A nanobody against an Asp23/Gls24 family protein from Shuttleworthia

The target is an Asp23/Gls24 family envelope stress response protein from the bacterium Shuttleworthia; the sequence used may be a single domain of it. The binder is a nanobody, numbered sequentially along the chain.

Target sequence: MAENHFAINEGVNVANDVFSIIAGLAACEVDGVSSLGGNLDAGSISKTTSSKLSRSVRLVRADDNTLRVAIIINLEFGYEIPKVCAQVQDRIKTTVENMTGLKVSEVNVRVEGVRLS

Starting nanobody: QVQLVESGGGLVQAGGSLRLSCAASGSSFRLLIMGWYRQAPGKQRDFLAVILDSGNAAYADSVKGRFTISRDNAKNTAYLQMNSLKVEDTAVYYCAATVTVAAGFDYWGQGTQVTVSS

Folding the sequences together gives this model.
Amino acid sequence: MAENHFAINEGVNVANDVFSIIAGLAACEVDGVSSLGGNLDAGSISKTTSSKLSRSVRLVRADDNTLRVAIIINLEFGYEIPKVCAQVQDRIKTTVENMTGLKVSEVNVRVEGVRLS
Amino acid sequence: QVQLVESGGGLVQAGGSLRLSCAASGSSFRLLIMGWYRQAPGKQRDFLAVILDSGNAAYADSVKGRFTISRDNAKNTAYLQMNSLKVEDTAVYYCAATVTVAAGFDYWGQGTQVTVSS
Repeated sequence: MAENHFAINEGVNVANDVFSIIAGLAACEVDGVSSLGGNLDAGSISKTTSSKLSRSVRLVRADDNTLRVAIIINLEFGYEIPKVCAQVQDRIKTTVENMTGLKVSEVNVRVEGVRLS
Repeated sequence: QVQLVESGGGLVQAGGSLRLSCAASGSSFRLLIMGWYRQAPGKQRDFLAVILDSGNAAYADSVKGRFTISRDNAKNTAYLQMNSLKVEDTAVYYCAATVTVAAGFDYWGQGTQVTVSS
């Protein structure tokens, strides 16, 4: 079954790992985000394999000037989920657009879980 | 506080090569991401290349195969090897860097002029 958080991978413009890493790091800078999906923490994002990273972060080039981003995150306990998700969307959009000059038309954020403590 | 200084620019004939350097100095800290941009007169600043502290790099389509970004983490220095230069590559080249990924790059150099003559 294809993953719902990512567009079906057939025929997509594959963004390289660098911008997927950047998007993941941007998400983890938002207060309330504990890790990417699969408990991939901020310290591991730039060092992990492409296969492992792609389970939680994907950038797809929709056309020459537009990107779509899908990301799975885990949250810290005690944060408002919709607010954190909106902040993640904004942070990823701003960071990627500022670095590439490309437009980010969508940032799809899915919460996998909440870290208790 | 980080200061970035570009060097290596100049005049070169089309088809030639140049290597730009960007030395970072300041308080002890590790630069997470370094990048190169350029701006021709009357145009917007264009993304060229970015490199993570891991060495993974990405390039704009317009320069793939001709430009190579690299970095020396011990020296906090990034390089841009530019081959097969074209007149269209004439611009001021800027180095950028950041410690975190916040809203993009936190630090920018003053730029170095590259002029490609036919």

The site lies mostly on helices. Its middle is greasy, with Val18, Phe19, Ile21, Ile22, Leu25 and Met99, and charged residues such as Asp17, Glu29, Asp90 and Arg91 lie around it. Nobody has measured binding here: the structures and the effects described are both the output of a prediction model. Each candidate is compared with the baseline, the best design so far, which at first is the starting nanobody.

1. The first candidate is p.Ser54Thr/p.Ala102Gly/p.Ala103Arg. In the baseline, Ser54 has no lasting contact with the target, while the backbones of Ala102 and Ala103 hydrogen-bond to the target's Glu29 and Thr95, and to Asn98. The complex between the target and this variant is predicted to bind far less tightly than the baseline, which stays. The model finds no reliable placement, so new contacts can't be read; one possibility is that glycine loosens the loop.

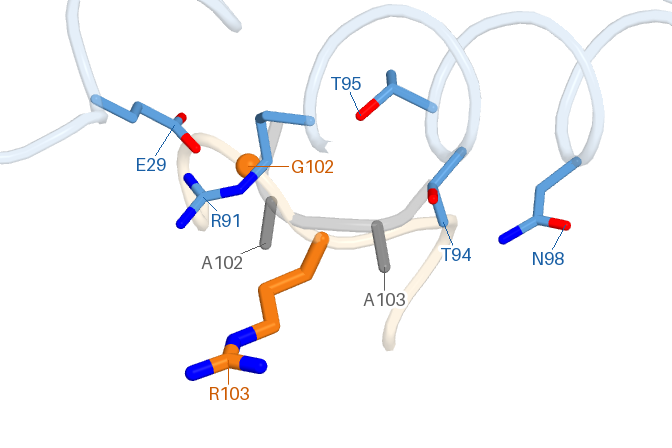
Close-up of p.Ala102Gly and p.Ala103Arg, laid onto the earlier pose, with the old side chains gray, the new ones orange and target residues Glu29, Arg91, Thr94, Thr95 and Asn98 blue. Throughout, dashed lines are the polar contacts of just the one model drawn; the discussion ignores those that don't recur across predictions.

2. Next comes p.Ala57Phe/p.Phe105Leu. Ala57 only grazes the target's Asn16 and Val18, whereas Phe105 rests on Met99. For this variant, predicted affinity relative to the baseline falls steeply, and the baseline is kept. Phe57 gains nothing over alanine, Leu105 loses its hold, and the binder shifts. Phe47 now meets Met99, but Tyr37 leaves Met99, Leu52 leaves Ile22 and Ala58 leaves Val18. Losing the aromatic ring at 105 probably contributes.

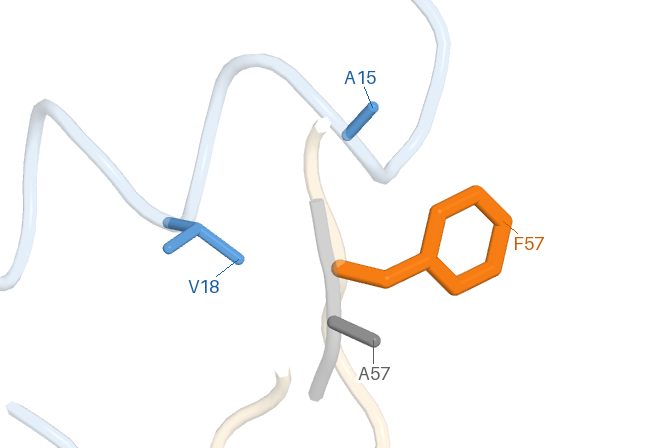
Close-up of p.Ala57Phe with target residues Ala15 and Val18.

3. This candidate combines p.Ile33Leu, p.Leu52Tyr and p.Ala58Tyr. All three old residues sit on the greasy patch: Ile33 on Ile22, Leu52 on Val18, Ile21 and Ile22, and Ala58 on Val18 and Phe19. With the swaps in place, the binder appears to underperform the baseline by a wide margin in the prediction, so none is kept. The pose is too uncertain to interpret, though two bulky tyrosines may simply be too large for this surface.

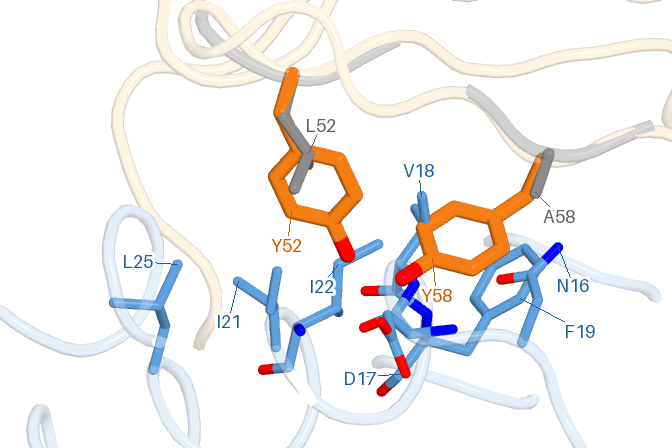
Close-up of p.Leu52Tyr and p.Ala58Tyr, laid onto the earlier pose, with target residues Asn16, Asp17, Val18, Phe19, Ile21, Ile22 and Leu25.

4. Here the swaps are p.Val50Met/p.Ala58Val/p.Phe105Val. Val50 touches the target's Phe19, Ala58 touches Val18 and Phe19, and Phe105 covers Met99. The modeled complex suggests that the set, versus the baseline, greatly loosens binding to the target; the baseline stands. No trustworthy interface emerges. Valine at 105 again gives up an aromatic ring, a plausible part of the loss.

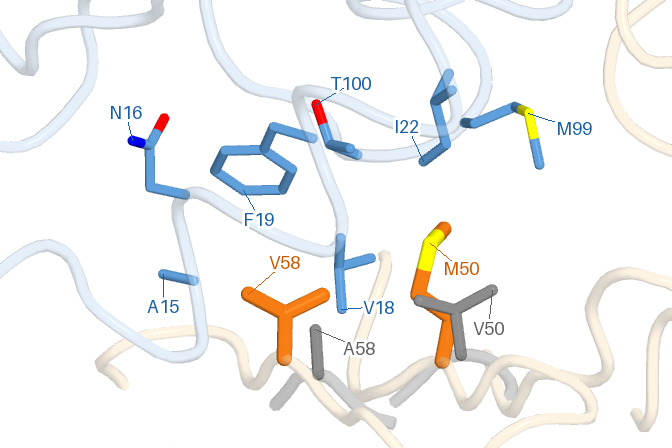
Close-up of p.Val50Met and p.Ala58Val with target residues Ala15, Asn16, Val18, Phe19, Ile22, Met99 and Thr100.

5. The same strand region is revisited with p.Val50Ile/p.Leu52Val/p.Ala57Gly. Val50 contacts Phe19, Leu52 covers Val18, Ile21 and Ile22, and Ala57 brushes Asn16 and Val18. Taken together, the swaps appear binding-neutral in the prediction, and the baseline is retained. Ile50 moves to Met99, Val52 keeps only Ile21, and Gly57 still grazes Val18. Asp53 and Ser54 now hydrogen-bond to Ser46, Ser54 to its backbone, and Ala102 meets Arg91, while Ala103 loses its bond to Asn98. These gains may offset the losses.

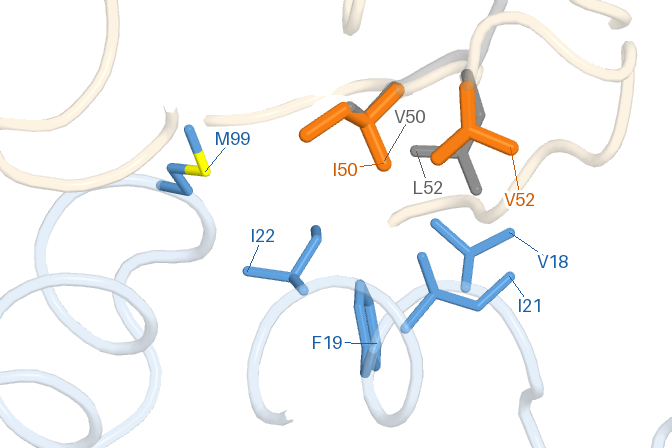
Close-up of p.Val50Ile and p.Leu52Val with target residues Val18, Phe19, Ile21, Ile22 and Met99.

6. Now p.Val101His/p.Gly104Leu. Val101 nestles among the target's Ile22, Leu25 and Ala26, and its backbone bonds to Glu29 and Thr95; Gly104 lightly touches Thr95, Asn98 and Met99. Quick pass on the pair: it seems to hurt predicted binding badly, and the baseline remains. The binder shifts, and His101 holds nothing steadily. Leu104 takes over Ile22, Leu25 and Glu29, but Ala102 loses its bond to Thr95 and Ala103 its bond to Asn98. Polar histidine likely suits the greasy spot less well than valine.

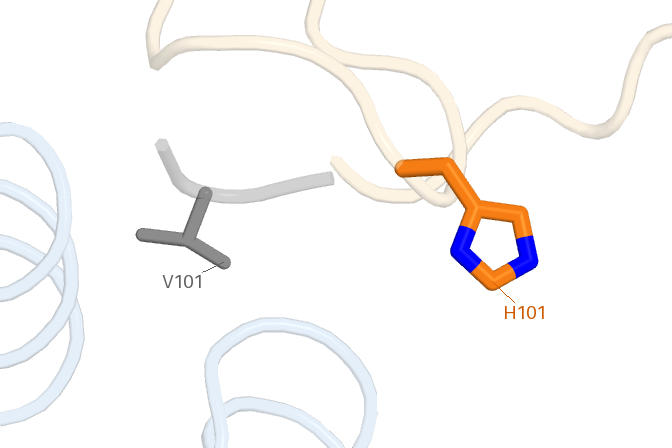
Close-up of p.Val101His, with the old binder laid onto the new pose and no target residue close enough to be drawn.

7. The seventh candidate carries p.Ser54Asn/p.Gly104Ser. Ser54 has no firm contact, and Gly104 lies lightly against Thr95, Asn98 and Met99. The complex between the target and this variant is predicted to bind much less tightly than the baseline, which carries on. The placement is unreliable, and the earlier contacts don't explain so large a drop from two small swaps.

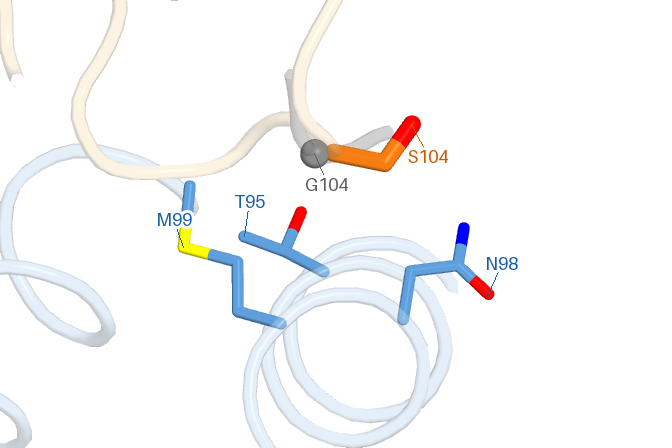
Close-up of p.Gly104Ser, laid onto the earlier pose, with target residues Thr95, Asn98 and Met99.

8. The pair p.Ile33Arg/p.Thr100Ser follows. Ile33 sits on the target's Ile22, and Thr100 comes only marginally near Glu29. For the variant, predicted affinity relative to the baseline drops sharply, so both swaps are discarded. The model offers no dependable pose. A charged arginine facing greasy Ile22 is the likelier problem, though the two swaps aren't separated.

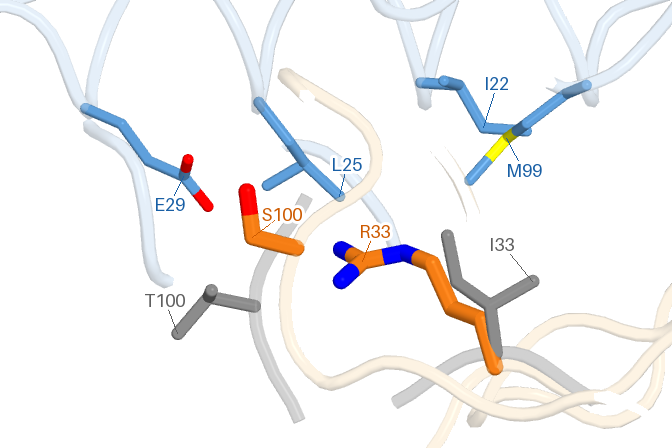
Close-up of p.Ile33Arg and p.Thr100Ser, laid onto the earlier pose, with target residues Ile22, Leu25, Glu29 and Met99.

9. Ser54Thr and Ala103Arg return, now with a new partner: p.Ser54Thr/p.Asn56Lys/p.Ala103Arg. Ser54 is idle, Asn56 skims Val18 and Ile21, and the backbone of Ala103 bonds to Asn98. With these in place, the binder appears to outbind the baseline in the prediction, and all three carry forward. Thr54 rests on Ser46, and Lys56 forms a salt bridge with the target's Asp17 and hydrogen-bonds to the backbones of Ser46 and Thr48. Arg103 makes only light contact with Thr95 and Asn98, while Val101 gains Met99 and Ala102 gains Arg91. The new charge pairing probably helps.

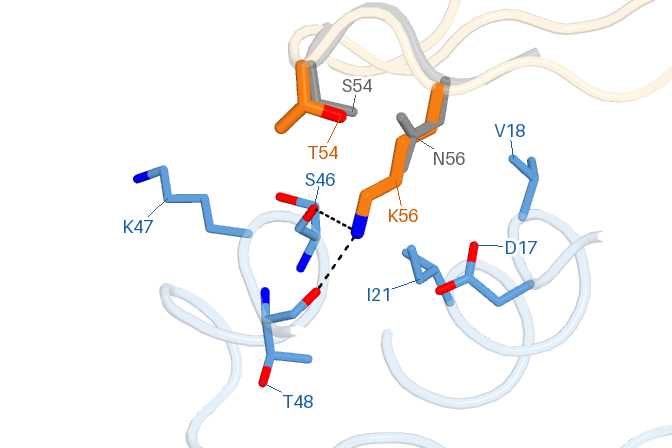
Close-up of p.Ser54Thr and p.Asn56Lys with target residues Asp17, Val18, Ile21, Ser46, Lys47 and Thr48.

10. On the new baseline, the swaps are p.Leu52Phe/p.Val101Arg/p.Gly104Met. Leu52 covers Val18 and Ile21; Val101 touches Ile22, Leu25, Ala26, Thr95 and Met99, with backbone bonds to Glu29 and Thr95; Gly104 grazes Met99. The modeled complex suggests that the trio, versus the baseline, severely loosens binding, and it is dropped. No clear pose survives. Arginine's charge is probably costly where valine met greasy residues.

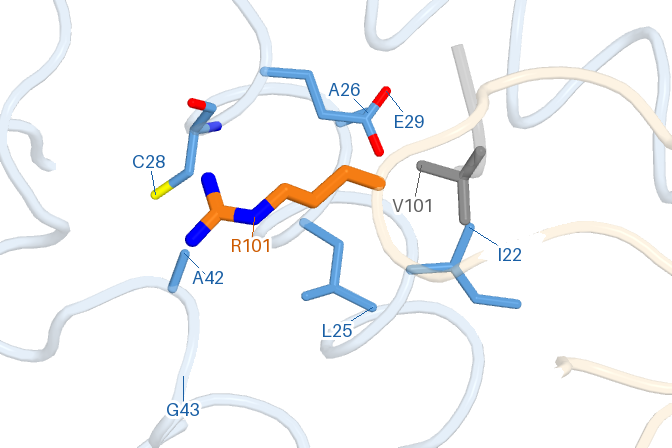
Close-up of p.Val101Arg, laid onto the earlier pose, with target residues Ile22, Leu25, Ala26, Cys28, Glu29, Ala42 and Gly43.

11. Position 101 changes again in p.Val101Phe/p.Arg103Ile. Val101 has the same contacts as before, and Arg103 lightly touches Thr95 and Asn98. Taken as a pair, the swaps appear to disfavor binding strongly in the prediction; the baseline is unchanged. The model can't place the variant convincingly. Phenylalanine is greasy too, but may be too big for valine's place.

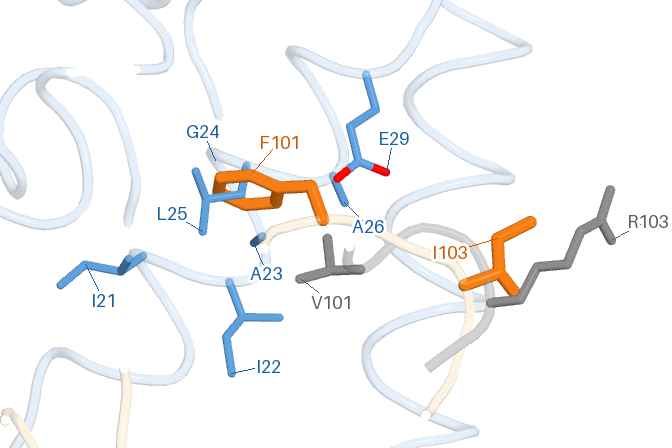
Close-up of p.Val101Phe and p.Arg103Ile, laid onto the earlier pose, with target residues Ile21, Ile22, Ala23, Gly24, Leu25, Ala26 and Glu29.

12. Three aromatic swaps come together: p.Leu52Phe/p.Ala57Tyr/p.Thr98Trp. Leu52 covers Val18 and Ile21, Ala57 grazes Val18, and Thr98 skims Met99. Quick pass on the trio: it seems to hurt predicted binding heavily, so the baseline holds. Phe52 reaches Ile21, Ile22 and Ser46, Trp98 reaches Thr95 and Met99, and Tyr57 adds nothing. The binder shifts, however, parting Val50 from Phe19, Thr54 from Ser46 and Val101 from Ile22. The added bulk may cost more contacts than it brings.

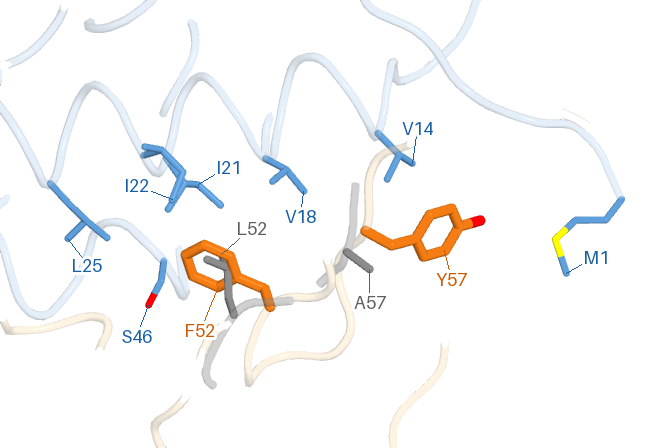
Close-up of p.Leu52Phe and p.Ala57Tyr with target residues Met1, Val14, Val18, Ile21, Ile22, Leu25 and Ser46.

13. The next candidate is p.Ile33Met/p.Ala102Gly. Ile33 sits on Ile22; Ala102 touches Arg91, and its backbone bonds to Glu29 and Thr95. The complex between the target and this variant is predicted to bind more tightly than the baseline, and both swaps carry forward. Met33 spans Ile22 and Met99, and Gly102 keeps both backbone bonds. After a shift, Arg103 forms a salt bridge with the target's Asp90, despite lying near like-charged Arg91. Val101 loses its bond to Thr95 and its contact with Met99. The new salt bridge is a likely contributor.

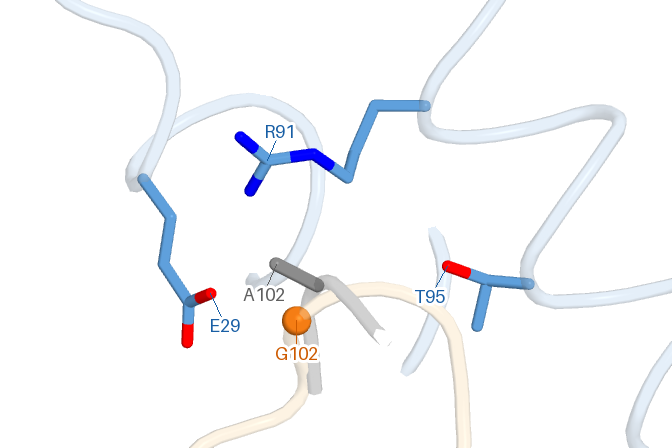
Close-up of p.Ala102Gly with target residues Glu29, Arg91 and Thr95.

14. Two residues away from the interface change in p.Ser28Thr/p.Val99Pro; neither has a steady target contact. For the variant, predicted affinity relative to the baseline falls dramatically, and the baseline stays. The pose can't be trusted, and the contacts offer no explanation.

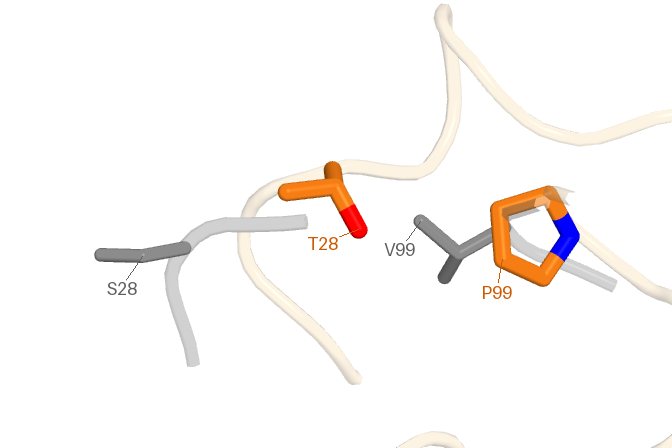
Close-up of p.Ser28Thr and p.Val99Pro, laid onto the earlier pose, with no target residue close enough to be drawn.

15. Here p.Thr54Pro/p.Lys56Arg alters the second loop. Thr54 lightly touches Ser46; Lys56 pairs with Asp17, lies on Ile21 and hydrogen-bonds to the backbone of Ser46. With the swaps in place, the binder appears to underperform the baseline greatly in the prediction, so Thr54 and Lys56 remain. No firm pose is available. Since arginine keeps the positive charge, rigid proline is a natural suspect, but nothing isolates it.

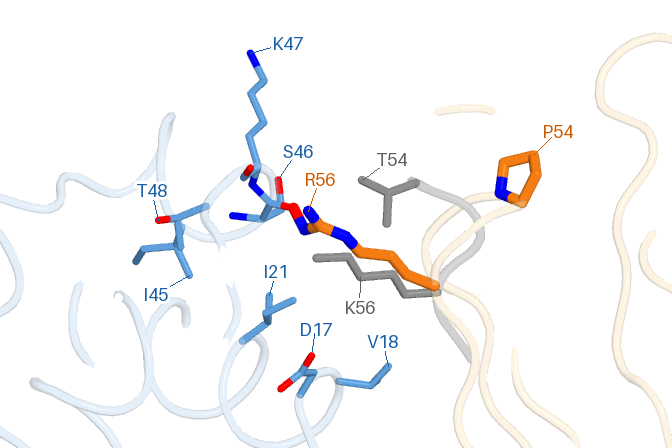
Close-up of p.Thr54Pro and p.Lys56Arg with target residues Asp17, Val18, Ile21, Ile45, Ser46, Lys47 and Thr48.

16. This one is p.Leu32Phe/p.Lys56Gln/p.Gly102Leu. Leu32 rests on Leu25, Lys56 pairs with Asp17, and the backbone of Gly102 bonds to Glu29 and Thr95. The modeled complex suggests that the set, versus the baseline, loosens binding by a large amount; nothing is kept. Phe32 loses its contact, Gln56 only brushes its former partners, and Leu102 touches Arg91 but keeps only the Glu29 bond. The binder shifts: Val101 gains Met99, but Met33 loses it, and Arg103 leaves Asp90. Uncharged glutamine can't replace the salt bridge to Asp17, which likely hurts.

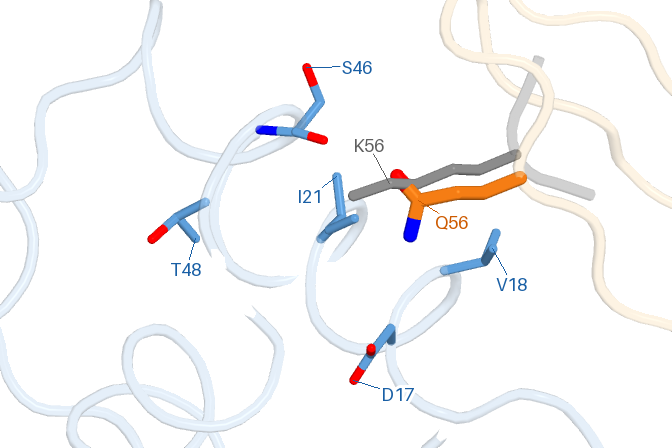
Close-up of p.Lys56Gln with target residues Asp17, Val18, Ile21, Ser46 and Thr48.

17. The candidate p.Tyr59Trp/p.Gly102Asp/p.Gly104Asn starts from a Tyr59 without steady contact, a Gly102 whose backbone bonds to Glu29 and Thr95, and a Gly104 grazing Thr95 and Met99. Taken together, the swaps appear to disfavor binding markedly in the prediction, and the baseline persists. Trp59 finds Val14, Asn104 finds Asn98, and Lys56 bonds to the backbone of Thr48. Yet Asp102 keeps only the Thr95 bond, Val101 loses its bond to Glu29, and Leu32 leaves Leu25. Negative Asp102 near negative Glu29 is probably unfavorable.

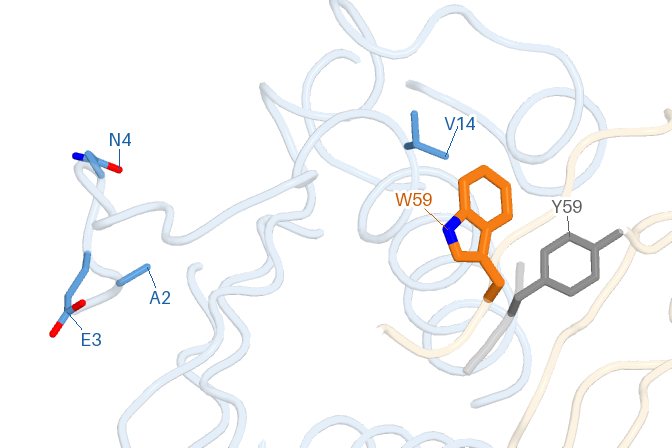
Close-up of p.Tyr59Trp with target residues Ala2, Glu3, Asn4 and Val14.

18. Val99Pro returns in new company, as p.Phe29Ser/p.Thr98Gly/p.Val99Pro. None of the old residues holds the target steadily. Quick pass on the trio: it seems to help predicted binding, and all three swaps carry forward. The new residues don't touch the target steadily either, and Met33 even loses Ile22. The contacts don't explain the gain; an effect on the loops themselves is possible.

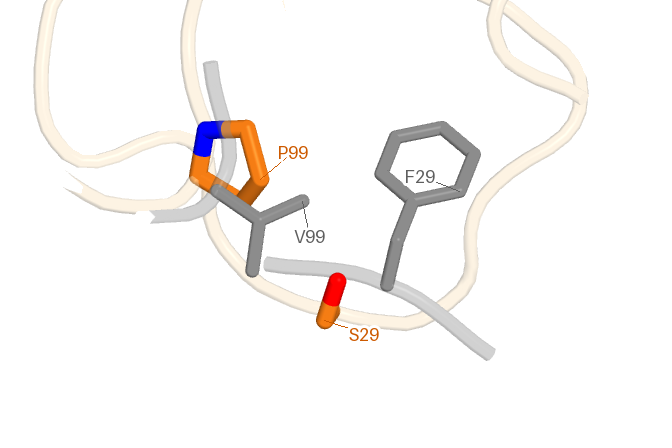
Close-up of p.Phe29Ser and p.Val99Pro, with no target residue close enough to be drawn.

19. The last candidate is p.Val50Phe/p.Gly104Arg. Val50 contacts Phe19, and Gly104 grazes Thr95 and Met99. The complex between the target and this variant is predicted to bind far less tightly than the baseline, which stays. Phe50 spreads over Phe19, Ile22, Met99 and Thr100, and Met33 regains Ile22, but Arg104 merely skims Asn98. Leu32 loses Leu25, Leu52 loses Ile22, and Val101 loses its bond to Glu29. The larger side chains may disturb neighboring contacts.

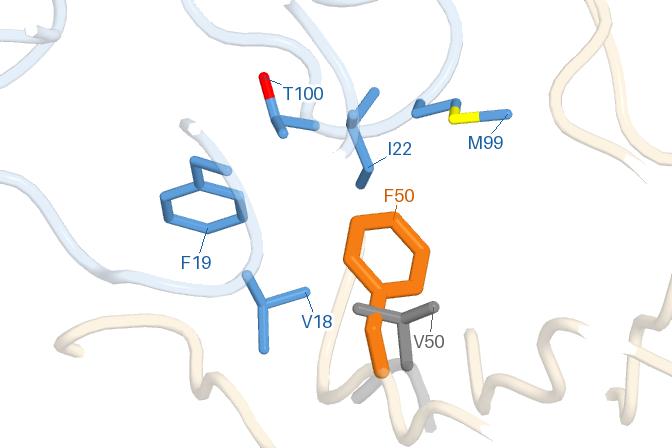
Close-up of p.Val50Phe with target residues Val18, Phe19, Ile22, Met99 and Thr100.

The best design overall is therefore candidate 18, which contains the swaps from candidates 9, 13 and 18. It is predicted to bind far better than the starting nanobody, with a confidently modeled interface.

Final nanobody: QVQLVESGGGLVQAGGSLRLSCAASGSSSRLLMMGWYRQAPGKQRDFLAVILDTGKAAYADSVKGRFTISRDNAKNTAYLQMNSLKVEDTAVYYCAAGPTVGRGFDYWGQGTQVTVSS

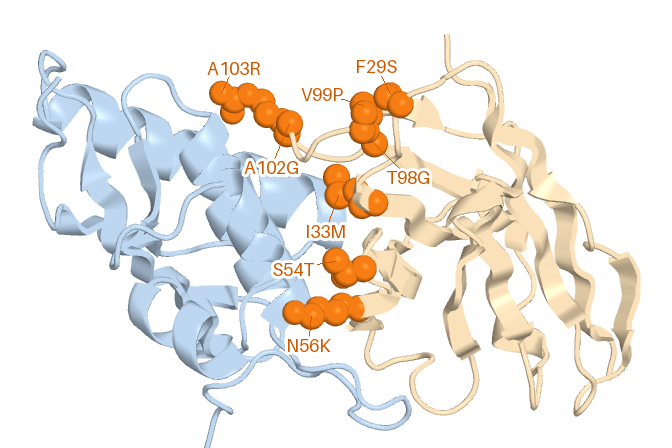
The whole final complex, with the target pale blue, the binder pale orange and the side chains that differ from the start shown as orange spheres.

What this target wants, according to the predictions, is a snug greasy core with charges at its edge. At the core, the binder's Val50, Leu52, Ala58 and Val101 meet Phe19, Val18, Ile21, Ile22 and Leu25. The predictions favor compact, greasy side chains here: isoleucine at 50 and valine at 52 are tolerated together, whereas every set with a larger residue at 52, 58 or 101, or with methionine or phenylalanine at 50, fares much worse. Met99 favors Phe105, since both sets that replace it with a smaller greasy residue lose heavily, and it accepts Met33; arginine at 33 is best avoided.

At the edge, the predictions favor a positive charge at 56 facing Asp17, ideally lysine, and Arg103 facing Asp90. Arg103 depends on its surroundings, though: it appears in a losing set before it appears in a winning one. Gly102 does too, but leucine and aspartate there appear only in losing sets. Gly104 is best left alone, as all five replacements sit in sets that lose badly. The gain from Ser29, Gly98 and Pro99 belongs to the trio, and Pro99 also appears in a losing pair. Because nearly all these swaps were tested in company, each lesson is a lead to test singly, not a settled rule.